# Fitting a minibinder to a DsrE family protein

A protein surface that mixes charged, polar and oily groups poses an awkward chemical problem: a binder must cover the oily parts while compensating the polar ones for the water it displaces. The target here, a DsrE family protein from Mailhella, presents such a surface to an 85-residue minibinder.

Target sequence: MKFDLVIHVNTNDPNVFKLAFSQAANYKKEALLKRHKISPQDIAAKAGFMALEEPETFKLVMVVNGPAVQQLVKENTELLGKAQNAVANGLKIHVGQCAMNSYHVEKDMLWSFVEVVPSATLDLVQLQNSGFAYMKV

Starting binder sequence: SKYSKKEIKEIDKRELLTVQIMRFLINHFGLSPEYEDNPLDTIDKVLERFSVEELEKELKRLKKNPKENKYMIEIAEEALKKKKQ

Computed backbone of the complex, before any changes:
């Protein structure tokens, strides 16, 4: 069973990002717990706190387009720490080049760990075709 | 316009180093982002708790992929230098 998830954010609102990062962390914890319930030999591993044991990995991607791209800039220190924590815990953050052009965001303005993709819409299609579940925040 | 090229490079380095330190703590010492709101202040304190032997073990593991683990290796080596003084 695949647990790969893409979280889609397109609203220029830091509270939407805070919710999205929180849901990513909660999903990671819950998906790891569900995996251990499927394997009865796996004893109550503390998902999220037991990352050193290398539990089953799944892919977790946030795709950002529209006006939301404006929240991913270096000047946005409000969200920076939460984004860094999410990425350290396995989240990948993708941003669409088309949205960057529309909102005049250059790559060197973005946080260094954000990946630019040519088209966020195509990225979403490709991820879902490869088995990612989709969640709009 | 807001930052010079030199400032952008320093900000990029700091951002990535913070992520790598957080990932190191999560993956190798069992820390969760939920516990740490200010990872830079906490990292020195966390690494201080680990023995020379524990850091040397982890350093050997990190060196199996030295390009991927470059910053983590530097951090672990600096921590080892402090502990061996």
């Amino acid at each position: 069973m695949k647990f790969d998830l893409v979280i889609h954010v397109n609203t220029n609102d830091p509270n939407v990002f805070k919710l999205a990062f929180s849901q990513a962390a909660n999903y990671k914890k819950e998906a790891l717990l569900k995996r251990h319930k499927i394997s009865p030999q796996d004893i109550a591993a503390k998902a999220g706190f037991m990352a050193l044991e290398e539990p089953e990995t799944f892919k977790l991607v946030m795709v950002v387009n529209g006006p939301a791209v404006q929240q991913l800039v270096k000047e946005n220190t409000e969200l920076l720490g939460k984004a860094q924590n999410a990425v350290a815990n396995g989240l990948k953050i993708h941003v669409g080049q088309c949205a960057m052009n529309s909102y005049h965001v250059e790559k060197d303005m973005l946080w260094s760990f954000v990946e630019v993709v040519p088209s966020a819409t195509l990225d979403l299609v490709q991820l879902q075709n490869s088995g990612f579940a989709y969640m709009k925040v | 316009s807001k930052y010079s090229k030199k400032e952008i490079k320093e900000i990029d380095k700091r951002e990535l180093l913070t992520v790598q330190i957080m990932r190191f703590l999560i993956n190798h010492f069992g820390l969760s982002p939920e516990y740490e709101d200010n990872p830079l202040d906490t990292i020195d304190k966390v690494l201080e708790r680990f023995s020379v032997e524990e850091l040397e073990k982890e350093l050997k593991r990190l060196k199996k992929n030295p390009k991927e683990n470059k910053y983590m290796i530097e951090i672990a080596e600096e921590a080892l230098k402090k502990k061996k003084q």

All structures and outcomes described here come from computation, and none was measured.

In the starting model, the binder's first helix lies across a target helix bearing Gln84, Asn85, Val87 and Ala88, and across target loops bearing Lys74, Trp111, Ser112 and Phe113. Every mutation is in the binder. Each mutant is made from, and compared with, the best design so far, called the template.

## 1. Asp12Leu and Glu15Arg

What happens when Asp12Leu and Glu15Arg replace two acids on the first helix?

The modelled interface deteriorates sharply. In the template, both acids form salt bridges with target Lys74 and hydrogen bonds with target Ser112. The mutant cannot be placed reliably, so its contacts are unknown. Probably the lysine is left without a countercharge and faces a repelling arginine.

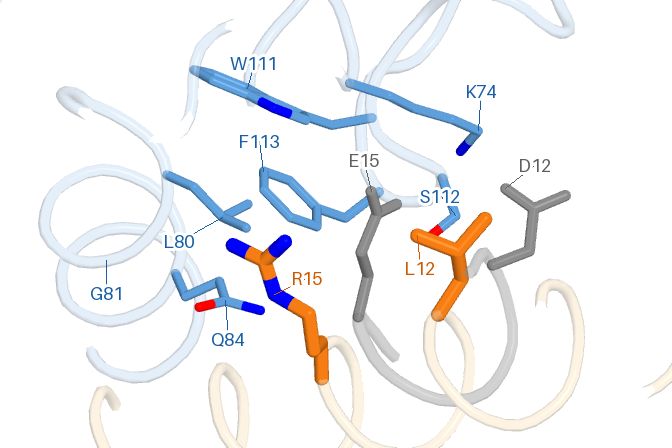
Asp12Leu and Glu15Arg overlaid on the template's pose, with old side chains gray, new ones orange and target residues, including Lys74 and Ser112, blue. Dashes in these pictures mark polar contacts in a single prediction; the discussion ignores those that don't recur across predictions.

## 2. Asp12Arg and Leu16Phe

How does the binder fare with Asp12Arg and Leu16Phe, a helical turn apart?

A large loss is predicted, and no dependable binding position emerges. Asp12 pairs with target Lys74 in the template, while Leu16 rests against target Ser112 and Phe113. Charge reversal, the bulkier ring or both could be responsible.

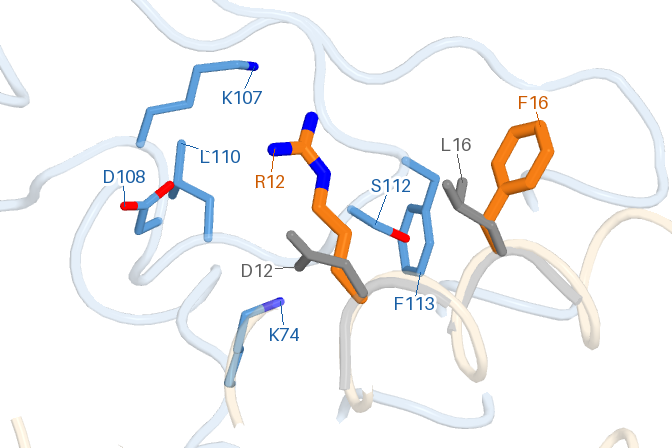
Asp12Arg and Leu16Phe near target Lys74, Asp108, Ser112 and Phe113.

## 3. Glu15Lys

What does Glu15Lys do on its own?

It causes a large predicted loss. Glu15 pairs with target Lys74, hydrogen-bonds to the backbone and side chain of target Ser112, and lies against target Trp111 and Phe113. Lysine reverses the charge and cannot accept hydrogen bonds through its charged tip, which plausibly explains why the mutant finds no convincing placement.

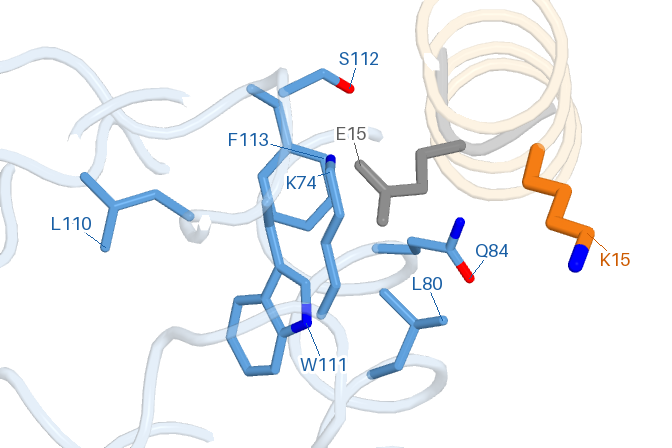
Glu15Lys overlaid on the template's pose, beside target Lys74, Trp111 and Ser112.

## 4. Asp12His and Tyr35Phe

What follows from combining Asp12His with the loop mutation Tyr35Phe?

The modelled interface improves, and this mutant becomes the template. His12 gives up the salt bridge to target Lys74 but keeps its packing and main-chain hydrogen bond with target Ser112. Tyr35 has no consistent partner, whereas Phe35, lacking the hydroxyl, settles against target Gly81. The binder shifts, and its Arg23 loses a hydrogen bond to the backbone of target Val87. The new packing may outweigh these losses, but the mutations' effects are not separated.

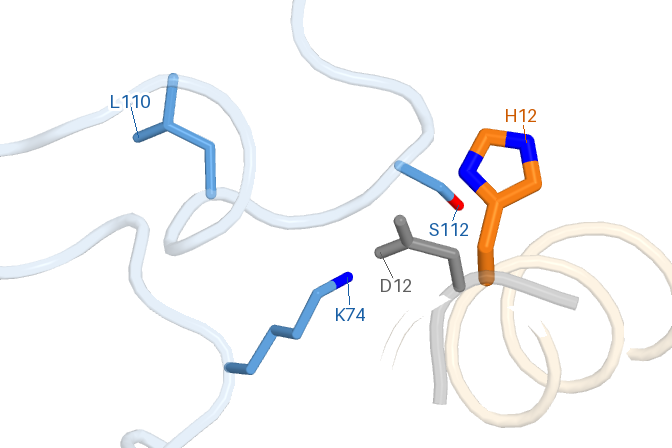
Asp12His beside target Lys74, Leu110 and Ser112.

## 5. Met22Lys and His28Val

Farther along the first helix, what comes of Met22Lys and His28Val?

The result is a predicted gain, and both mutations are carried forward. Met22 lies against target Gln84 and Asn85; Lys22 instead hydrogen-bonds to Asn85, and an amine may suit these polar amides better. Position 28 only grazes the target, near Ala47 and Gly48 before and Met50, Ala51 and Leu52 afterward. Binder Pro33 also gains contact with target Asn85. Neither mutation can take sole credit.

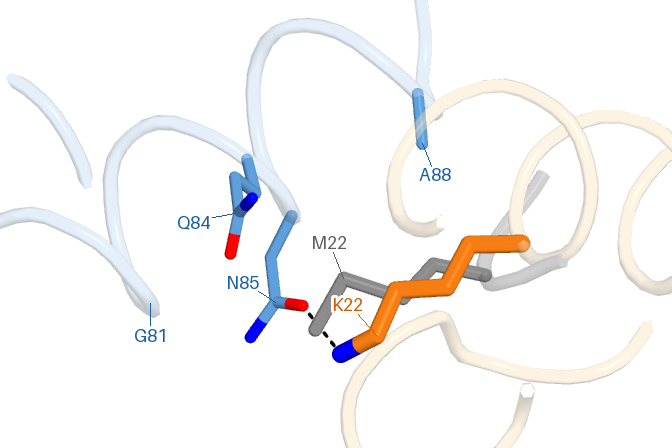
Met22Lys among target Gln84, Asn85 and Ala88.

## 6. Glu15Gln and Val28Phe

How do Glu15Gln, which removes a charge, and Val28Phe, which adds a ring, affect the design?

The modelled interface deteriorates. Gln15 preserves the hydrogen bonds to target Ser112 and Gln84 but loses the salt bridge to target Lys74. The binder moves, and Phe28 presses against target Ala51, which valine only brushes. Since glutamine closely matches glutamate in shape, the missing charge is a likely cause, although the ring may contribute.

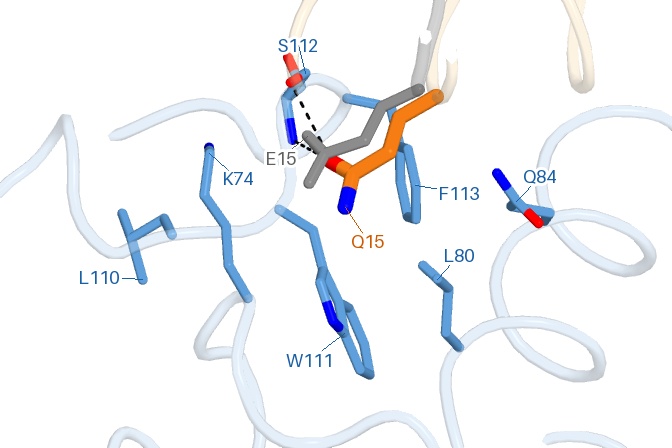
Glu15Gln with target Lys74, Gln84 and Ser112.

## 7. Lys22Val and Glu58Thr

What is the effect of Lys22Val together with Glu58Thr on the third helix?

The predicted loss is large. Val22 touches target Ala88 but cannot reproduce lysine's hydrogen bond to target Asn85. Position 58 has no lasting contact in either form. Elsewhere, binder His12 loses its hydrogen bond to target Ser112, and binder Val19 leaves target Val87. New links, including a salt bridge from binder Asp37 to target Lys82, apparently fail to compensate.

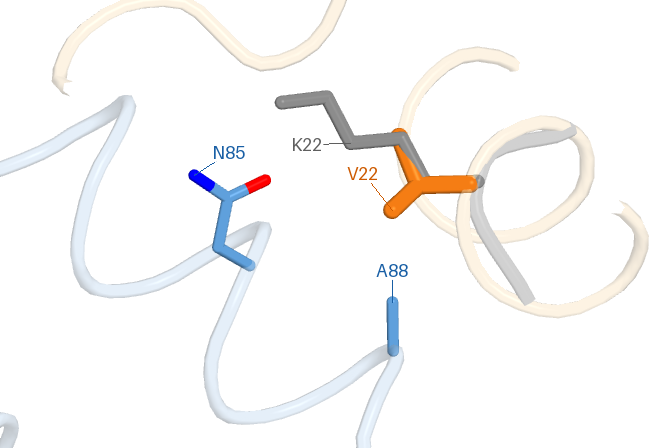
Lys22Val next to target Asn85 and Ala88.

## 8. Glu34Asp and Glu53Lys

Where do Glu34Asp, in a loop, and Glu53Lys, on the third helix, leave the binder?

The prediction is essentially unchanged, so the template stays. Either acid at position 34 merely skims target Asn85, and binder position 53 has no regular partner with either charge. Some contacts elsewhere come and go, but these peripheral positions seem to tolerate the mutations.

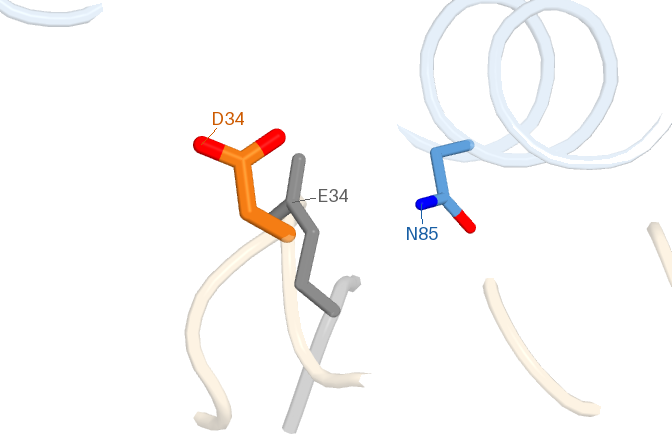
Glu34Asp near target Asn85.

## 9. Arg61Asp

What does the charge reversal Arg61Asp do on the third helix?

The modelled interface holds about level, and the mutation is not kept. Arg61 only brushes target Leu52, and the shorter Asp61 makes no persistent contact. Although the binder shifts, there is probably little to lose here in this template.

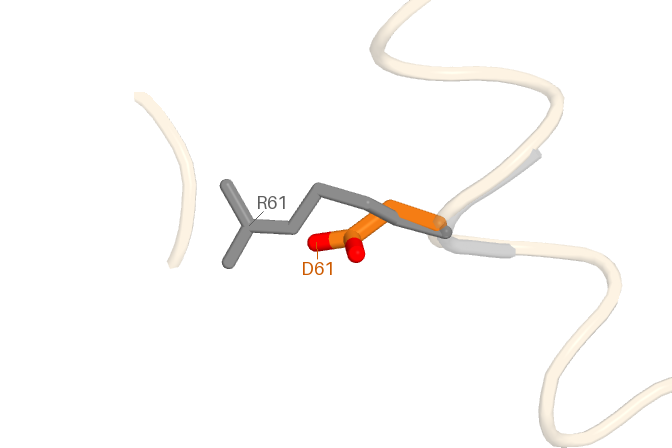
Arg61Asp, with the old binder overlaid on the new pose and no target residue near enough to draw.

## 10. His12Thr and Glu15His

How does the first helix respond to His12Thr and Glu15His?

A steep predicted loss follows, leaving no trustworthy placement. In the template, both positions engage target Ser112, and Glu15 also pairs with target Lys74. Histidine can form hydrogen bonds, but its mostly neutral ring is probably a poor substitute for a carboxylate. Threonine's share is unresolved.

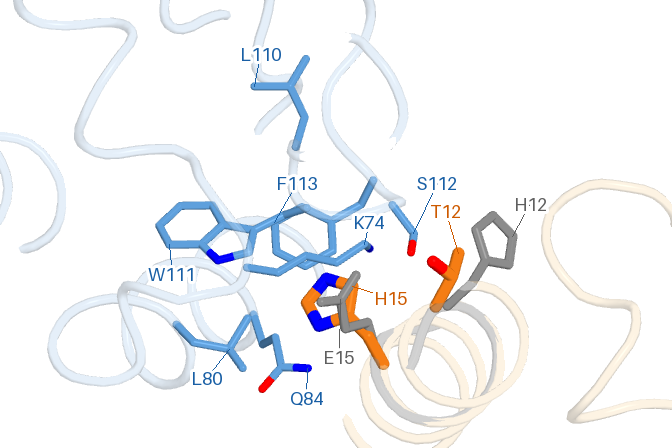
His12Thr and Glu15His overlaid on the template's pose, near target Lys74, Ser112 and Phe113.

## 11. Ser1Ala and Leu16Phe

What results from Ser1Ala at the binder's tip, combined with Leu16Phe?

This mutant shows a predicted loss. Position 1 makes no sustained contact before or after. Leu16 fits against target Ser112 and Phe113, whereas Phe16 hardly reaches the serine, and binder Val19 loses target Val87. The rigid ring seems to fit less well than branched leucine: a larger side chain need not make more contact.

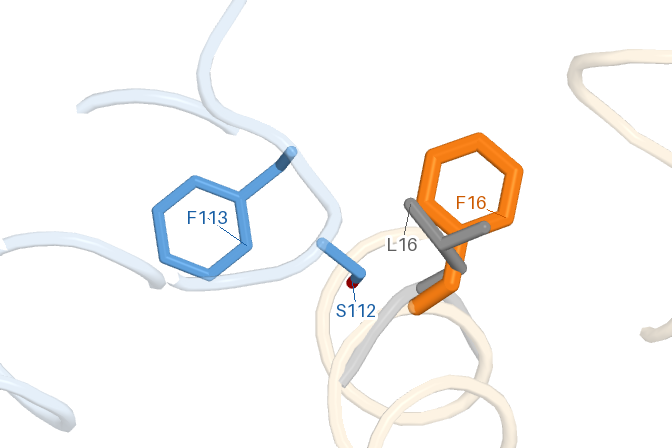
Leu16Phe beside target Ser112 and Phe113.

## 12. Glu58Ile and Arg61Phe

What happens when Glu58Ile and Arg61Phe make the third helix more hydrophobic?

Neither a clear gain nor a clear loss is predicted, and the template remains. In a shifted arrangement, Ile58 grazes target Met50 and Leu52, where glutamate has no stable contact. Phe61 lies against target Leu52 and Glu53, replacing arginine's faint touch. The contacts do not explain why this extra packing brings no benefit.

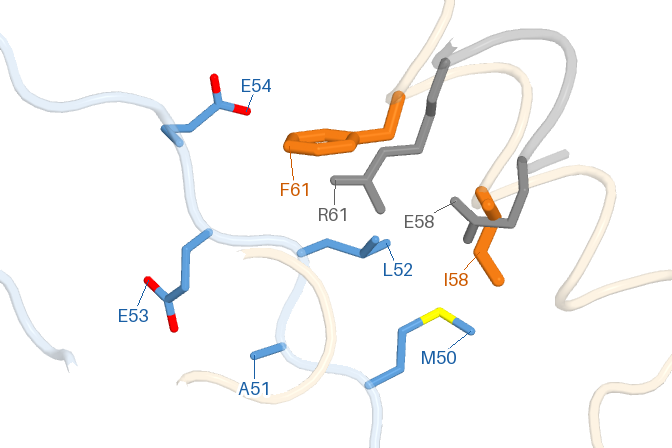
Glu58Ile and Arg61Phe facing target Met50, Leu52 and Glu53.

## 13. Glu15Phe and Leu16Phe

How do the adjacent rings of Glu15Phe and Leu16Phe fare near the target's aromatic residues?

The modelled interface deteriorates severely, with no credible bound arrangement. Both original residues contribute packing, but Glu15 also supplies polar partners for target Lys74 and Ser112. A phenyl ring cannot do so, and this probably compounds any poor fit at position 16.

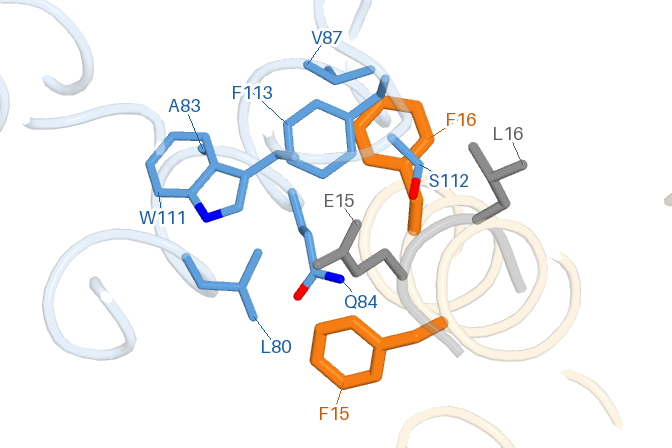
Glu15Phe and Leu16Phe overlaid on the template's pose, by target Trp111, Ser112 and Phe113.

## 14. Lys2Thr and Arg49Val

What comes of Lys2Thr, near the chain's start, and Arg49Val, on the second helix?

Together they give a large predicted loss. Position 2 scarcely meets target Glu75 in either form, and position 49 has no consistent partner. The binder shifts, its Lys22 gaining packing with target Gln84 and Asn85, and its Arg23 a hydrogen bond to target Val87. These contacts do not account for the loss.

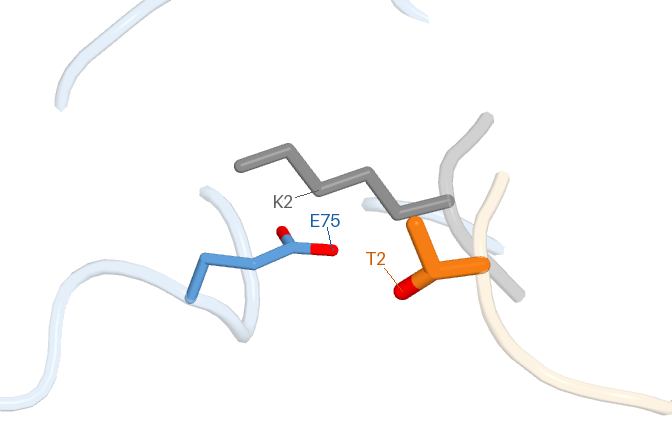
Lys2Thr near target Glu75.

## 15. Glu15Tyr and Lys22Leu

What if Glu15Tyr and Lys22Leu replace two charged interface residues?

The model predicts a heavy loss and cannot settle where the binder sits. The mutations remove the groups that form the salt bridge to target Lys74 and the hydrogen bond to target Asn85. Either removal could matter, and tyrosine's neutral hydroxyl, carried on a bulky ring, is unlikely to stand in for glutamate.

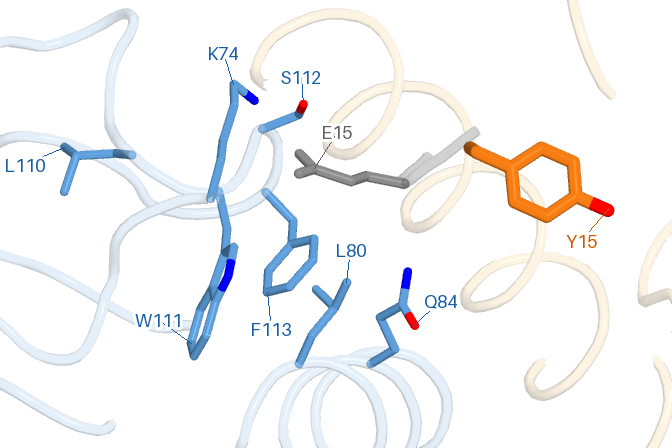
Glu15Tyr overlaid on the template's pose, among target Lys74, Gln84 and Trp111.

## 16. His12Asp

What does His12Asp, a return to the starting residue, do in the current template?

It yields a predicted gain and becomes the template. Asp12 keeps histidine's packing and main-chain hydrogen bond with target Ser112, and restores the salt bridge to target Lys74. This single mutation shows that aspartate is preferred here, probably for its charge. It also suggests that mutant 4 improves despite Asp12His, though Tyr35Phe is never tested alone.

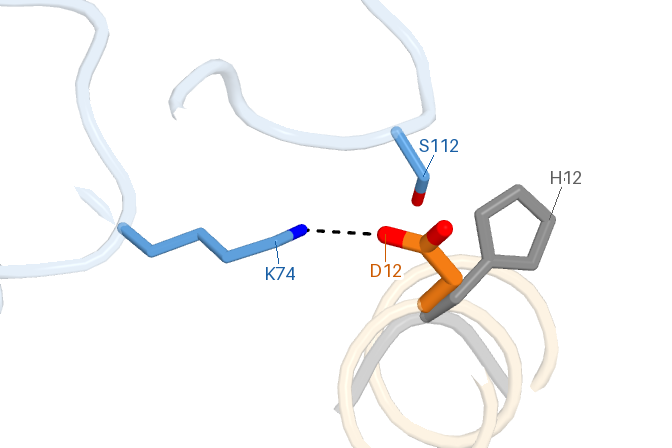
His12Asp beside target Lys74 and Ser112.

## 17. Glu15Arg and Phe29Tyr

With Asp12 in place, what is the effect of Glu15Arg and Phe29Tyr?

The modelled interface deteriorates greatly, and the binder's position becomes uncertain. Phe29, on the first helix, has no regular target contact in the template, so suspicion falls on Arg15. It would replace the partner of target Lys74 with a like charge, as in mutant 3.

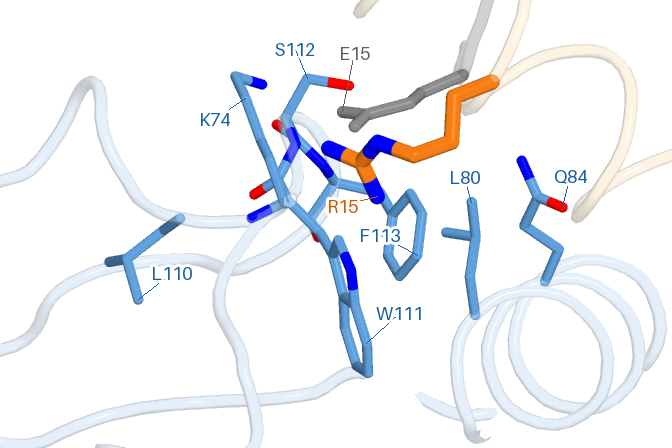
Glu15Arg overlaid on the template's pose, near target Lys74, Trp111 and Ser112.

## What the target wants from a binder

The best design overall is mutant 16: SKYSKKEIKEIDKRELLTVQIKRFLINVFGLSPEFEDNPLDTIDKVLERFSVEELEKELKRLKKNPKENKYMIEIAEEALKKKKQ

It differs from the start by Met22Lys, His28Val and Tyr35Phe. Its interface is confidently modelled, and its predicted gain over the start is large.

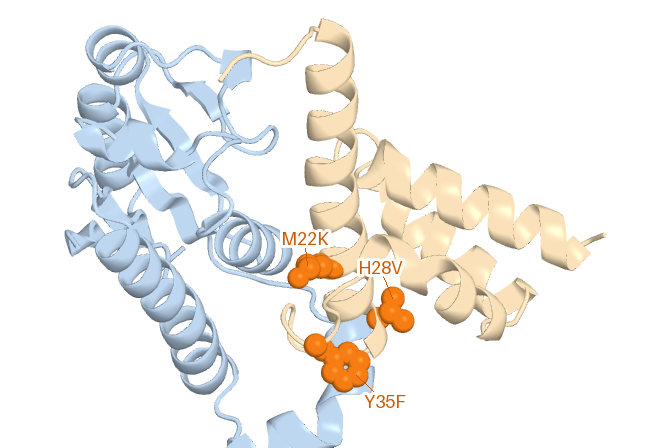
The final complex, with the target pale blue, the binder pale orange and side chains that differ from the start as orange spheres.

The predictions favor a first helix that presents Asp12 and Glu15 to target Lys74 and Ser112. Position 15 appears especially demanding: every mutant that replaces its glutamate fares worse, although only lysine is tested alone. Beside these acids, the models favor moderately sized aliphatic side chains, with Leu16 against target Phe113, Val19 against target Val87 and Ala88, and Ile26 against target Ala88 and Asn89. The case for Val19 and Ile26 rests on contacts alone.

At binder position 22, the predictions favor lysine, which can donate a hydrogen bond to target Asn85. Like Val28 and Phe35, however, it arrives with a second mutation, so its individual worth is uncertain. The final model also pairs binder Arg61 with target Glu53 and binder Glu68 with target Lys92, though replacing Arg61 in an earlier template makes little difference.

The predictions argue against positive charges facing target Lys74, uncharged replacements for binder Glu15, phenylalanine at position 16 and purely hydrophobic side chains at position 22. They favor matching the target's charges and hydrogen bonds, with compact nonpolar packing alongside.